# Mutations in an antibody Fv against a DUF104 protein

The starting design is an antibody Fv modeled against the strands and neighboring loops of its target, a DUF104 domain-containing protein from Candidatus Thermoplasmatota.

Target sequence: MLELRGIRKGIEVLVRNPDAPHQPARRAVVIRTYPSPSRWCVVRFESGDYAQVEEDQVTTMFEEYRKGRD

Starting design: VH: EVQLVESGGGLVQPGGSLKLSCAASGFTFSSYWMNWVRQAPGKGLEWVARINTKNRRYDTYYADSVKDRFTISRDDSKNTAYLQMNNLKTEDTAVYYCAREEITETSAIDYWGQGTLVTVSS VL: QTVVTQEPSLTVSPGGTVTLTCGSSTGAIDDDWMVNWVQQKPGQAPRGLIGSTSNRVSGTPARFSGSLLGGKAALTLSGVQPEDEAEYYCLLEYPTDLVFGGGTKLTVL

Predicted complex (target, then binder):
């Protein structure tokens, strides 16, 4: 669930493309989420492009930081 | 210039069917959610249906009043949205607008067509 | 079934300020809701003015501003012009239901 992971409008995230799993994740900002029980959100990439993404495509900066520590 | 042009309206008897088309130009059609909104004569706006993009597998959403009778679809290769209307009722009489919905911070239903009139009458 | 309520009509003098409101039968409107404002002039197709509560559509005059006010969505027109005479609809989405308000007829006298 997006809310439990702190995924909300305005946060920076890393986004992977499930159709191209070997490509590096792209930095983006969350611009729209759906209320619980939401499983997707809209992001804007640094390039200016928008995408609608599932929760399993998204890694928060907190989650990425913890991954690097582990 | 952004343009949306609805067609396919007309007079139909109760229980009949019609298919509306919405031809889009002047923007990247495949990047927008598309909506149908209707307006009965002398009344306000009523949202009817929404279809998402290919990224969301063209997910569809319907107002309860039309669920199971109406089907929204799109063909991105033709820049066209559709509304198949089955089992029409007199209360479906309205001008039907198509409108695009931005996938940006604004998230607005910004540009609308001029509408096509559907009259359901015996 | 969600009912979305707007003032049926309001009157404002040219150059004046007016606030239109939009309330939901299901609860107070906050930033989890998606709020659109749509303008329709007599005999014309609607056009979008504001999305996401406060974000103006490209081409919407700066005198139009959207906000949340006391658990309702609000559209404020400051420095109203004669051409602003129209019907104004709010559209509420929460969580996935899209429901128009009944519309406010704004008269500029």
């Amino acid at each position: 669930m997006l809310e439990l992971r702190g995924i909300r409008k305005g946060i920076e995230v890393l986004v992977r493309n499930p159709d191209a799993p070997h490509q590096p994740a792209r930095r983006a900002v969350v611009i729209r989420t759906y209320p619980s029980p939401s499983r997707w959100c809209v992001v804007r990439f640094e390039s200016g492009d928008y995408a609608q993404v599932e929760e399993d495509q998204v890694t928060t900066m907190f989650e990425e930081y913890r991954k690097g520590r582990d | 210039e952004v343009q949306l042009v609805e067609s396919g309206g007309g007079l139909v008897q109760p229980g009949g069917s019609l298919k509306l088309s919405c031809a889009a130009s002047g923007f990247t059609f495949s990047s927008y959610w598309m909506n149908w909104v209707r307006q009965a004569p002398g009344k306000g706006l009523e949202w009817v249906a929404r279809i998402n993009t290919k990224n969301r597998r063209y997910d569809t959403y319907y107002a309860d009043s039309v669920k199971d009778r109406f089907t929204i679809s799109r063909d991105d290769s033709k820049n066209t949205a559709y509304l198949q209307m089955n089992n029409l009722k007199t209360e479906d009489t309205a001008v039907y607008y198509c409108a695009r919905e931005e996938i940006t911070e604004t998230s607005a239903i910004d540009y609308w067509g001029q509408g096509t009139l559907v009259t359901v009458s015996s | 079934q969600t009912v979305v309520t707007q003032e049926p009509s309001l009157t404002v003098s040219p150059g004046g300020t007016v606030t239109l409101t939009c309330g939901s039968s299901t609860g107070a409107i906050d930033d989890d809701w998606m709020v659109n404002w749509v303008q329709q002039k007599p005999g014309q197709a609607p056009r979008g003015l504001i999305g996401s509560t406060s974000n103006r559509v490209s081409g919407t005059p700066a005198r139009f501003s959207g906000s949340l006010l006391g658990g309702k969505a609000a559209l404020t027109l400051s420095g109203v012009q004669p051409e602003d005479e129209a019907e104004y609809y709010c559209l509420l989405e929460y969580p996935t239901d899209l429901v128009f308000g009944g519309g406010t007829k704004l008269t500029v006298l």

HC and LC mark the binder's heavy and light chains, each numbered sequentially. All structures and binding effects are computed, and none has been tested experimentally.

HC Trp33 lies against target Arg32, Tyr34, Trp40 and Gln52. CDR-H2 makes hydrogen bonds to target Gln52, while CDR-H3 covers target Ile31, Val42, Arg44 and Tyr50. The light chain meets target Arg32 and Pro35. Each mutant is made from, and compared with, the parent sequence, meaning the best design so far.

## HC R56Y and HC E105R

Do HC R56Y and HC E105R strengthen binding to the target?

Result: No, predicted binding gets weaker.

In the parent sequence, HC Arg56 forms a salt bridge with target Glu54, and HC Glu105 forms one with target Arg44. Tyrosine removes the first charge and arginine reverses the second. Either could hurt, but the mutant has no reliable modeled placement.

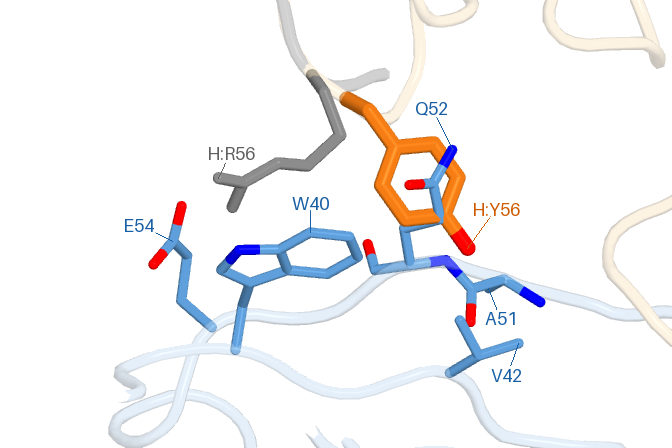
HC R56Y is overlaid on the parent pose near target Trp40, Gln52 and Glu54, with the old side chain gray, the new one orange and target residues blue. These views use one predicted model apiece and draw its polar contacts as dashes; some don't hold up in repeat predictions, and the text doesn't count them.

## HC T53L, HC E105L and LC P95V

Are HC T53L, HC E105L and LC P95V likely to harm binding?

Result: Yes, they are predicted to be harmful.

Leucine side chains can reproduce neither the hydrogen bond from HC Thr53 to target Gln52 nor the polar contacts of HC Glu105 with target Arg44 and Tyr50. Valine replaces a ring resting on target Pro35. The new pose is uncertain, and the three effects cannot be separated.

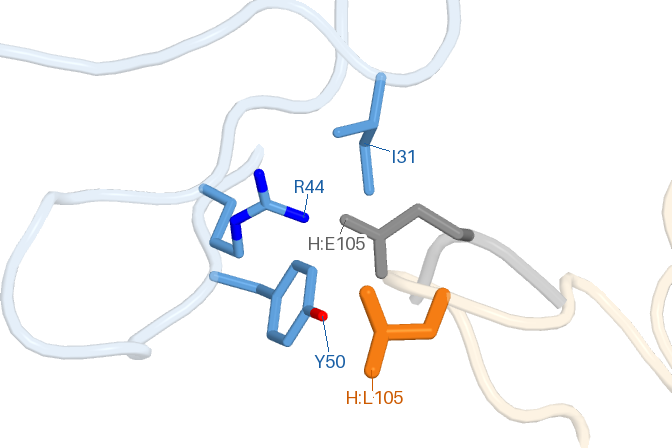
HC E105L is overlaid on the parent pose beside target Ile31, Arg44 and Tyr50.

## LC M34E

Is binding gained or reduced with LC M34E?

Result: Gained, according to the prediction.

LC Met34, in CDR-L1, simply rests against target Arg32. Glutamate keeps that packing and adds salt bridges to target Arg32 and Lys9. An acid of similar reach probably suits this positive patch better than a neutral side chain. This mutant becomes the parent sequence.

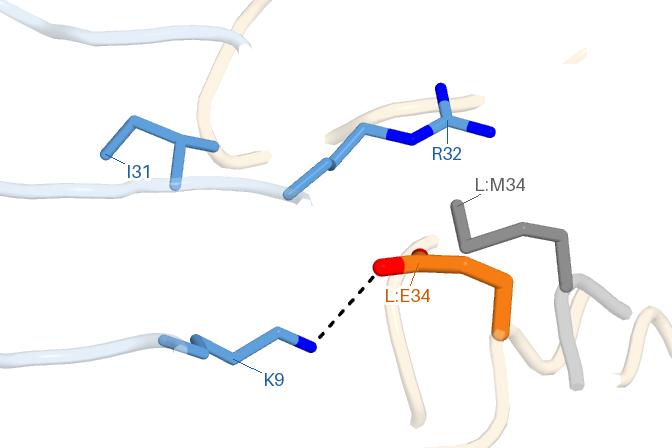
LC M34E is shown with target Lys9, Ile31 and Arg32.

## HC R56H, HC E101W and HC I103W

Are HC R56H, HC E101W and HC I103W harmful or helpful?

Result: Very harmful, the prediction suggests.

The mutations remove the partners of target Glu54 and Arg32 at HC positions 56 and 101, and put a bulky ring where HC Ile103 fits against target Val42 and Gln52. Lost charge pairing and crowding are both plausible, though no dependable pose emerges.

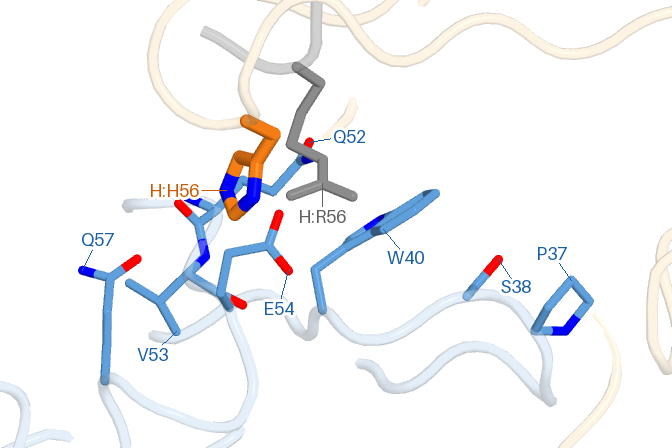
HC R56H is shown with target Trp40, Gln52 and Glu54.

## HC E105D, HC S107I and LC W33Y

Could HC E105D, HC S107I and LC W33Y give the binder a tighter hold?

Result: No, a much looser hold is expected.

Aspartate shortens the acid facing target Arg44. Isoleucine replaces the small HC Ser107, which hydrogen-bonds to target Arg32, and tyrosine replaces a tryptophan that only grazes target Lys9. The complex is not modeled reliably, and no single mutation can be blamed.

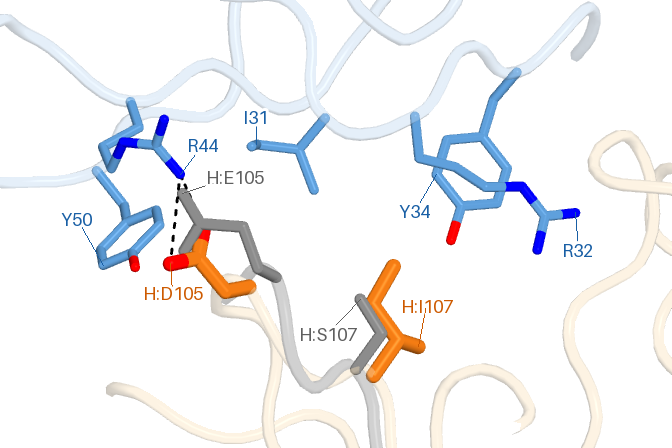
HC E105D and HC S107I are shown with target Arg32, Arg44 and Tyr50.

## HC E102D

Could HC E102D cost the binder some of its grip?

Result: Yes, the predicted grip loosens sharply.

HC Glu102 has only marginal contact with target Arg32, and aspartate keeps its charge, yet the mutant lacks a convincing pose. The contacts do not explain this loss. An effect on the shape of CDR-H3 is one possibility.

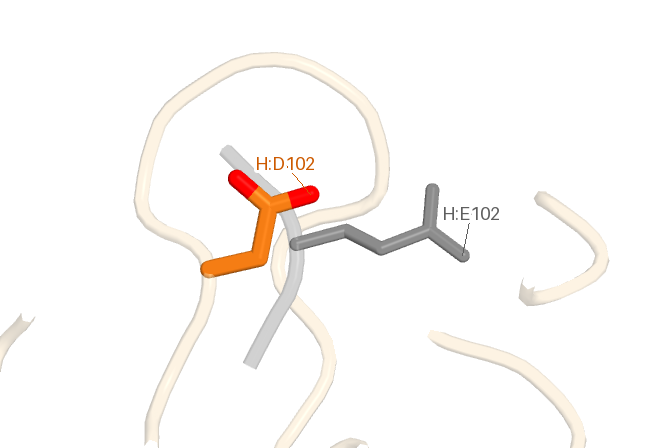
HC E102D is shown with no target residue close enough to draw.

## HC R56V

Does HC R56V strengthen binding to the target?

Result: No, computed binding gets far weaker.

HC Arg56, in CDR-H2, lies along target Trp40 and Gln52 while pairing with target Glu54. Short, uncharged valine probably cannot fill either role. Its placement is uncertain, but this single mutation ties the loss to HC position 56.

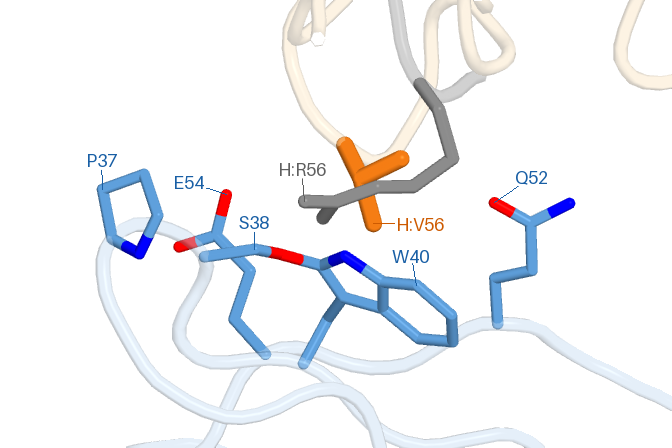
HC R56V is shown with target Trp40, Gln52 and Glu54.

## HC S107T

Is HC S107T likely to be harmful to binding?

Result: Yes, it is predicted to be very harmful.

HC Ser107, in CDR-H3, sits against target Arg32 and hydrogen-bonds to it. Threonine retains a hydroxyl but adds a methyl group. There may be too little room for a branched side chain, although no trustworthy pose is available to confirm that.

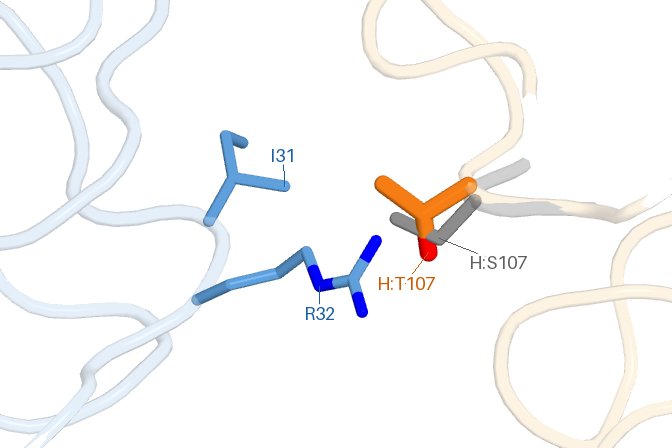
HC S107T is overlaid on the parent pose beside target Ile31 and Arg32.

## HC R56H

Is binding gained or reduced with HC R56H alone?

Result: Greatly reduced, in the model.

Even without the two tryptophan mutations that accompany it earlier, this change leaves the pose unresolved. Histidine is shorter than arginine and mostly neutral, so it is probably a poor partner for target Glu54.

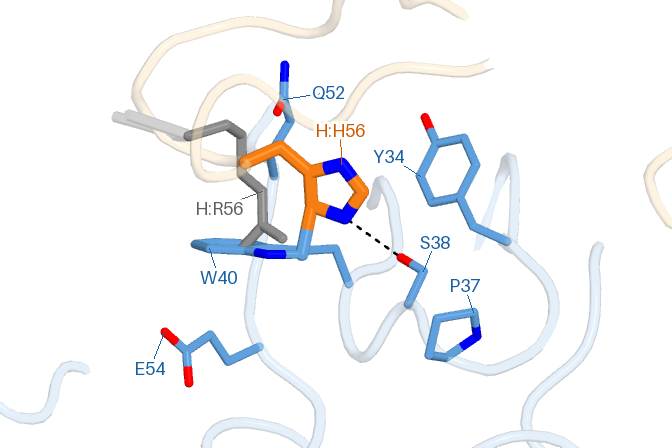
HC R56H is shown with target Tyr34, Trp40, Gln52 and Glu54.

## HC R50Y, HC R56W and LC E93Y

Are HC R50Y, HC R56W and LC E93Y harmful or helpful?

Result: Harmful, apparently, with a large predicted loss.

Replacing HC Arg50 removes a positive charge near target Arg32, which might ease repulsion. However, the other aromatic residues cannot form the salt bridges of HC Arg56 to target Glu54 and LC Glu93 to target Arg32. No clear pose results, and the effect of HC R50Y alone stays unknown.

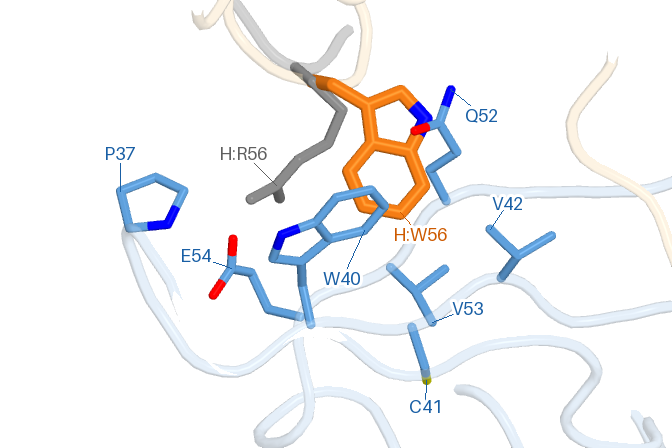
HC R56W is overlaid on the parent pose near target Trp40, Gln52 and Glu54.

## HC N55S and LC P95N

Could HC N55S and LC P95N give the binder a tighter hold?

Result: Yes, a tighter hold is predicted.

In CDR-L3, LC Asn95 keeps proline's contact with target Pro35 and adds hydrogen bonds to target Ser38 and the backbone of target Pro35 and Ser36. HC Ser55 gives up asparagine's hydrogen bond to the target Gln52 backbone. Elsewhere, LC Asp32 pairs with target Arg8 and LC Thr96 meets target Tyr34, while HC Asp59 leaves target Pro37.

The new bonds to the loop may explain the gain, but neither mutation is tested alone. Both enter the parent sequence.

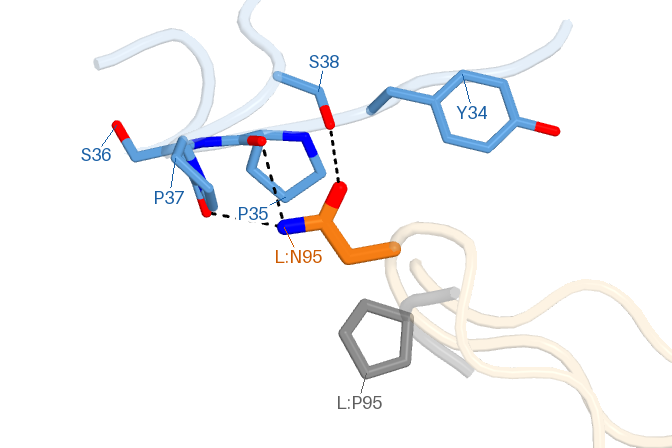
LC P95N is shown with target Pro35, Ser36 and Ser38.

## LC E93Y

Could LC E93Y cost the binder some of its grip?

Result: Yes, the modeled grip loosens greatly.

LC Glu93, in CDR-L3, forms a salt bridge with target Arg32 and both touches and hydrogen-bonds to target Tyr34. Tyrosine is larger and neutral, so it probably disrupts this arrangement. The mutant cannot be placed with confidence.

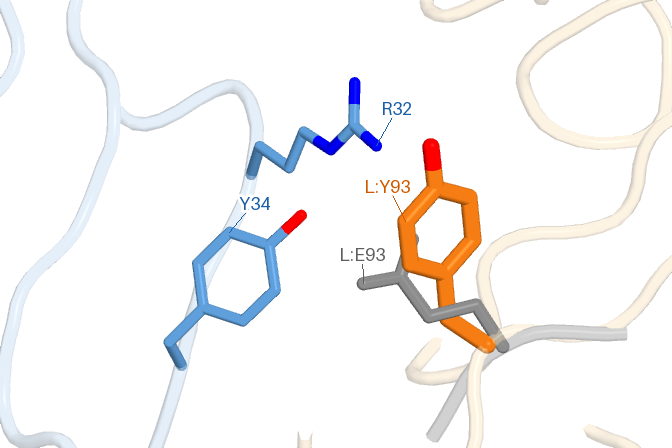
LC E93Y is overlaid on the parent pose beside target Arg32 and Tyr34.

## LC S52R

Does LC S52R strengthen binding to the target?

Result: No, binding is expected to weaken.

LC Ser52, in CDR-L2, hydrogen-bonds to target Lys9. Arginine reaches target Ile31 and bonds to its backbone, while LC Asp31 and LC Trp33 gain backbone hydrogen bonds to target Lys9. But arginine also brings a positive charge close to that lysine, and the repulsion may outweigh the added contacts.

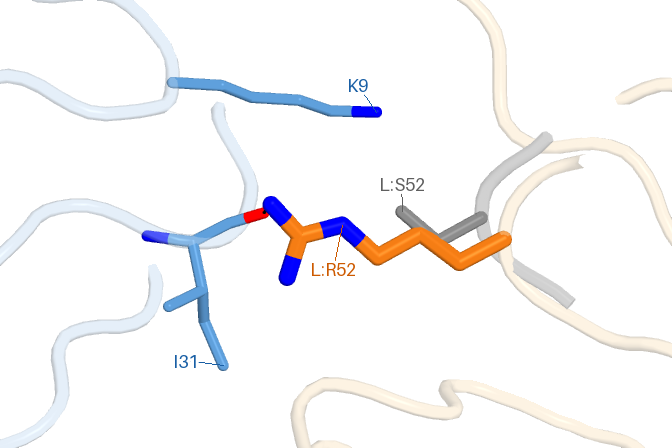
LC S52R is shown with target Lys9 and Ile31.

## HC T53K and HC R56H

Are HC T53K and HC R56H likely to harm binding?

Result: Yes, the predicted harm is large.

HC Lys53 loses threonine's hydrogen bond to target Gln52 and only brushes target Tyr50. HC His56 contacts target Ala51 and Gln52 but lacks arginine's contacts with target Trp40 and Glu54. Other packing also goes, including HC Trp33 against target Arg32. Since HC R56H is very damaging alone, lysine's share is unclear.

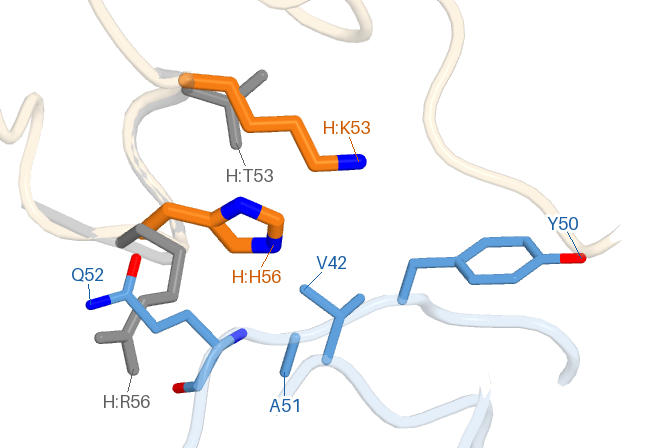
HC R56H and HC T53K are shown near target Tyr50, Ala51 and Gln52, with the parent binder overlaid on the new pose.

## HC E101Q, HC E105D and HC S107G

Is binding gained or reduced with HC E101Q, HC E105D and HC S107G?

Result: Gained, in the model.

HC Gln101 gives up a salt bridge to target Arg32. HC Asp105 loses contact with target Ile31, but keeps the interactions with target Arg44 and Tyr50 and adds a backbone hydrogen bond to that tyrosine. HC Gly107 bonds to target Arg32 through its own backbone. HC Trp33 gains contact with target Val42, while HC Asn52, LC Asp32 and LC Ser52 lose polar contacts.

Smaller side chains may let CDR-H3 settle more comfortably, though no mutation can take individual credit. HC E105D also occurs in an earlier, much poorer mutant, so its context matters. All three enter the parent sequence.

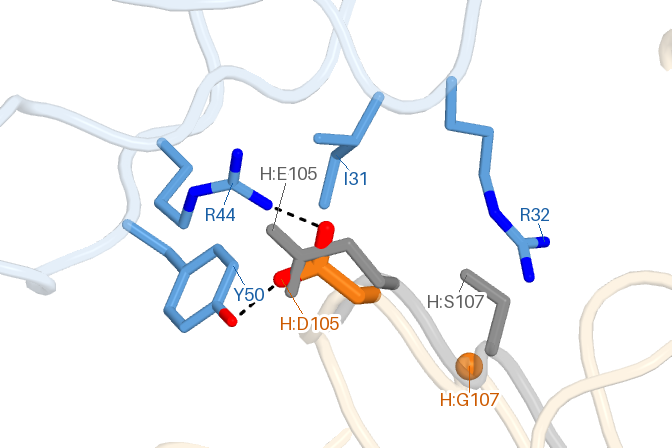
HC E105D and HC S107G are shown with target Ile31, Arg32, Arg44 and Tyr50.

## HC Q101N and LC N95D

Are HC Q101N and LC N95D harmful or helpful?

Result: Harmful, by a wide predicted margin.

HC Gln101 only skims target Arg32, whereas LC Asn95 rests on target Pro35 and bonds to the target Ser36 backbone. Aspartate cannot donate a side-chain hydrogen bond as asparagine can. That may matter, but two mutations and an uncertain pose leave the cause open.

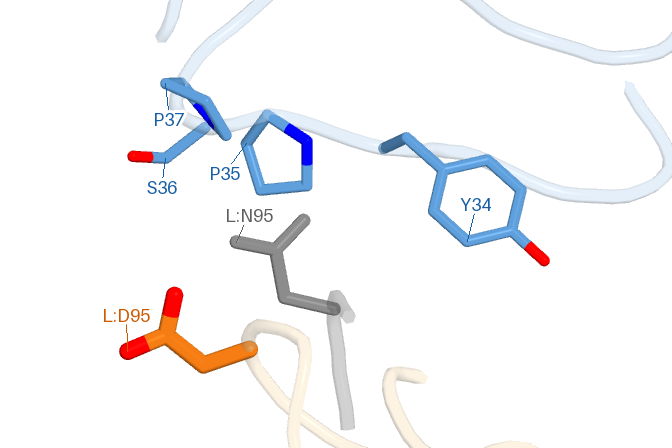
LC N95D is overlaid on the parent pose near target Pro35 and Ser36.

## HC R56S

Could HC R56S give the binder a tighter hold?

Result: No, the computed hold is far looser.

Serine hydrogen-bonds to target Gln52 but loses arginine's packing and its salt bridge to target Glu54. HC Trp33 also leaves target Arg32, and HC Ser55 loses the hydrogen bond it makes to target Gln52 in the current parent sequence. As with valine and histidine, the missing reach and charge seem decisive.

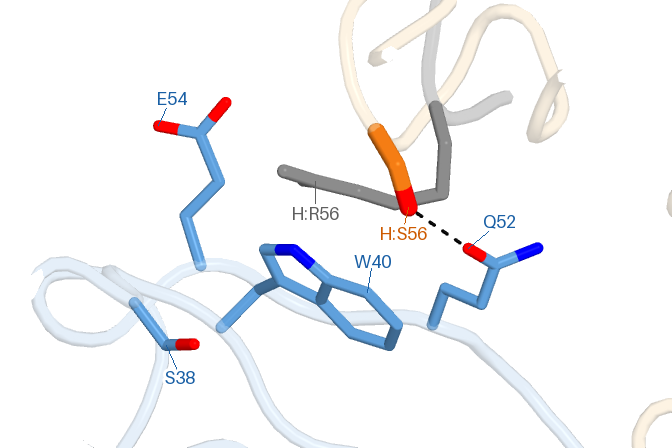
HC R56S is shown with target Trp40, Gln52 and Glu54.

## The design with HC N55S, E101Q, E105D and S107G, and LC M34E and P95N

These six mutations give the best design in the series. It has a confidently modeled interface and is predicted to bind far better than the start.

Final sequence: VH: EVQLVESGGGLVQPGGSLKLSCAASGFTFSSYWMNWVRQAPGKGLEWVARINTKSRRYDTYYADSVKDRFTISRDDSKNTAYLQMNNLKTEDTAVYYCARQEITDTGAIDYWGQGTLVTVSS VL: QTVVTQEPSLTVSPGGTVTLTCGSSTGAIDDDWEVNWVQQKPGQAPRGLIGSTSNRVSGTPARFSGSLLGGKAALTLSGVQPEDEAEYYCLLEYNTDLVFGGGTKLTVL

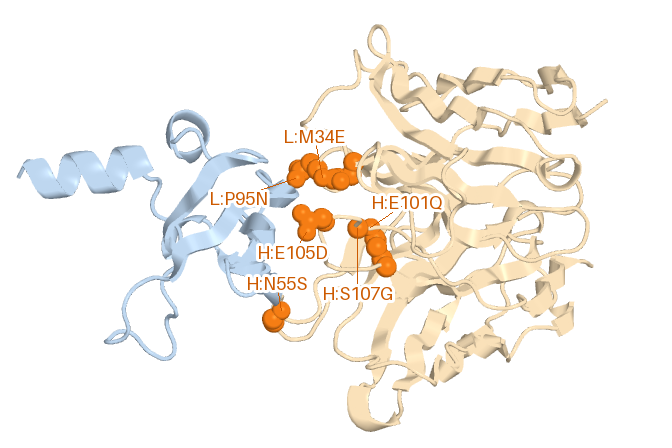
The whole final complex shows the target in pale blue, the binder in pale orange and the side chains that differ from the start as orange spheres.

## What this target wants from a binder

The predictions favor well-placed complementary charges. Single mutations give the clearest support for long, positive HC Arg56 beside target Trp40 and Glu54, and for acidic LC Glu34 and LC Glu93 around target Arg32. Not every salt bridge is needed, since the best design has neutral glutamine at HC position 101.

Combined mutations support an acid at HC position 105 facing target Arg44 and Tyr50, a tiny residue at HC position 107, and a neutral amide at LC position 95 beside the target loop. HC Trp33 and HC Ile103 supply hydrophobic packing, and HC Thr53 bonds to target Gln52, though none of these three is tested alone.

The predictions argue against replacing HC Arg56, putting tyrosine at LC position 93, branching at HC position 107, or bringing positive charge near target Lys9. They also favor keeping HC Glu102, where even a conservative mutation is costly despite little direct contact with the target.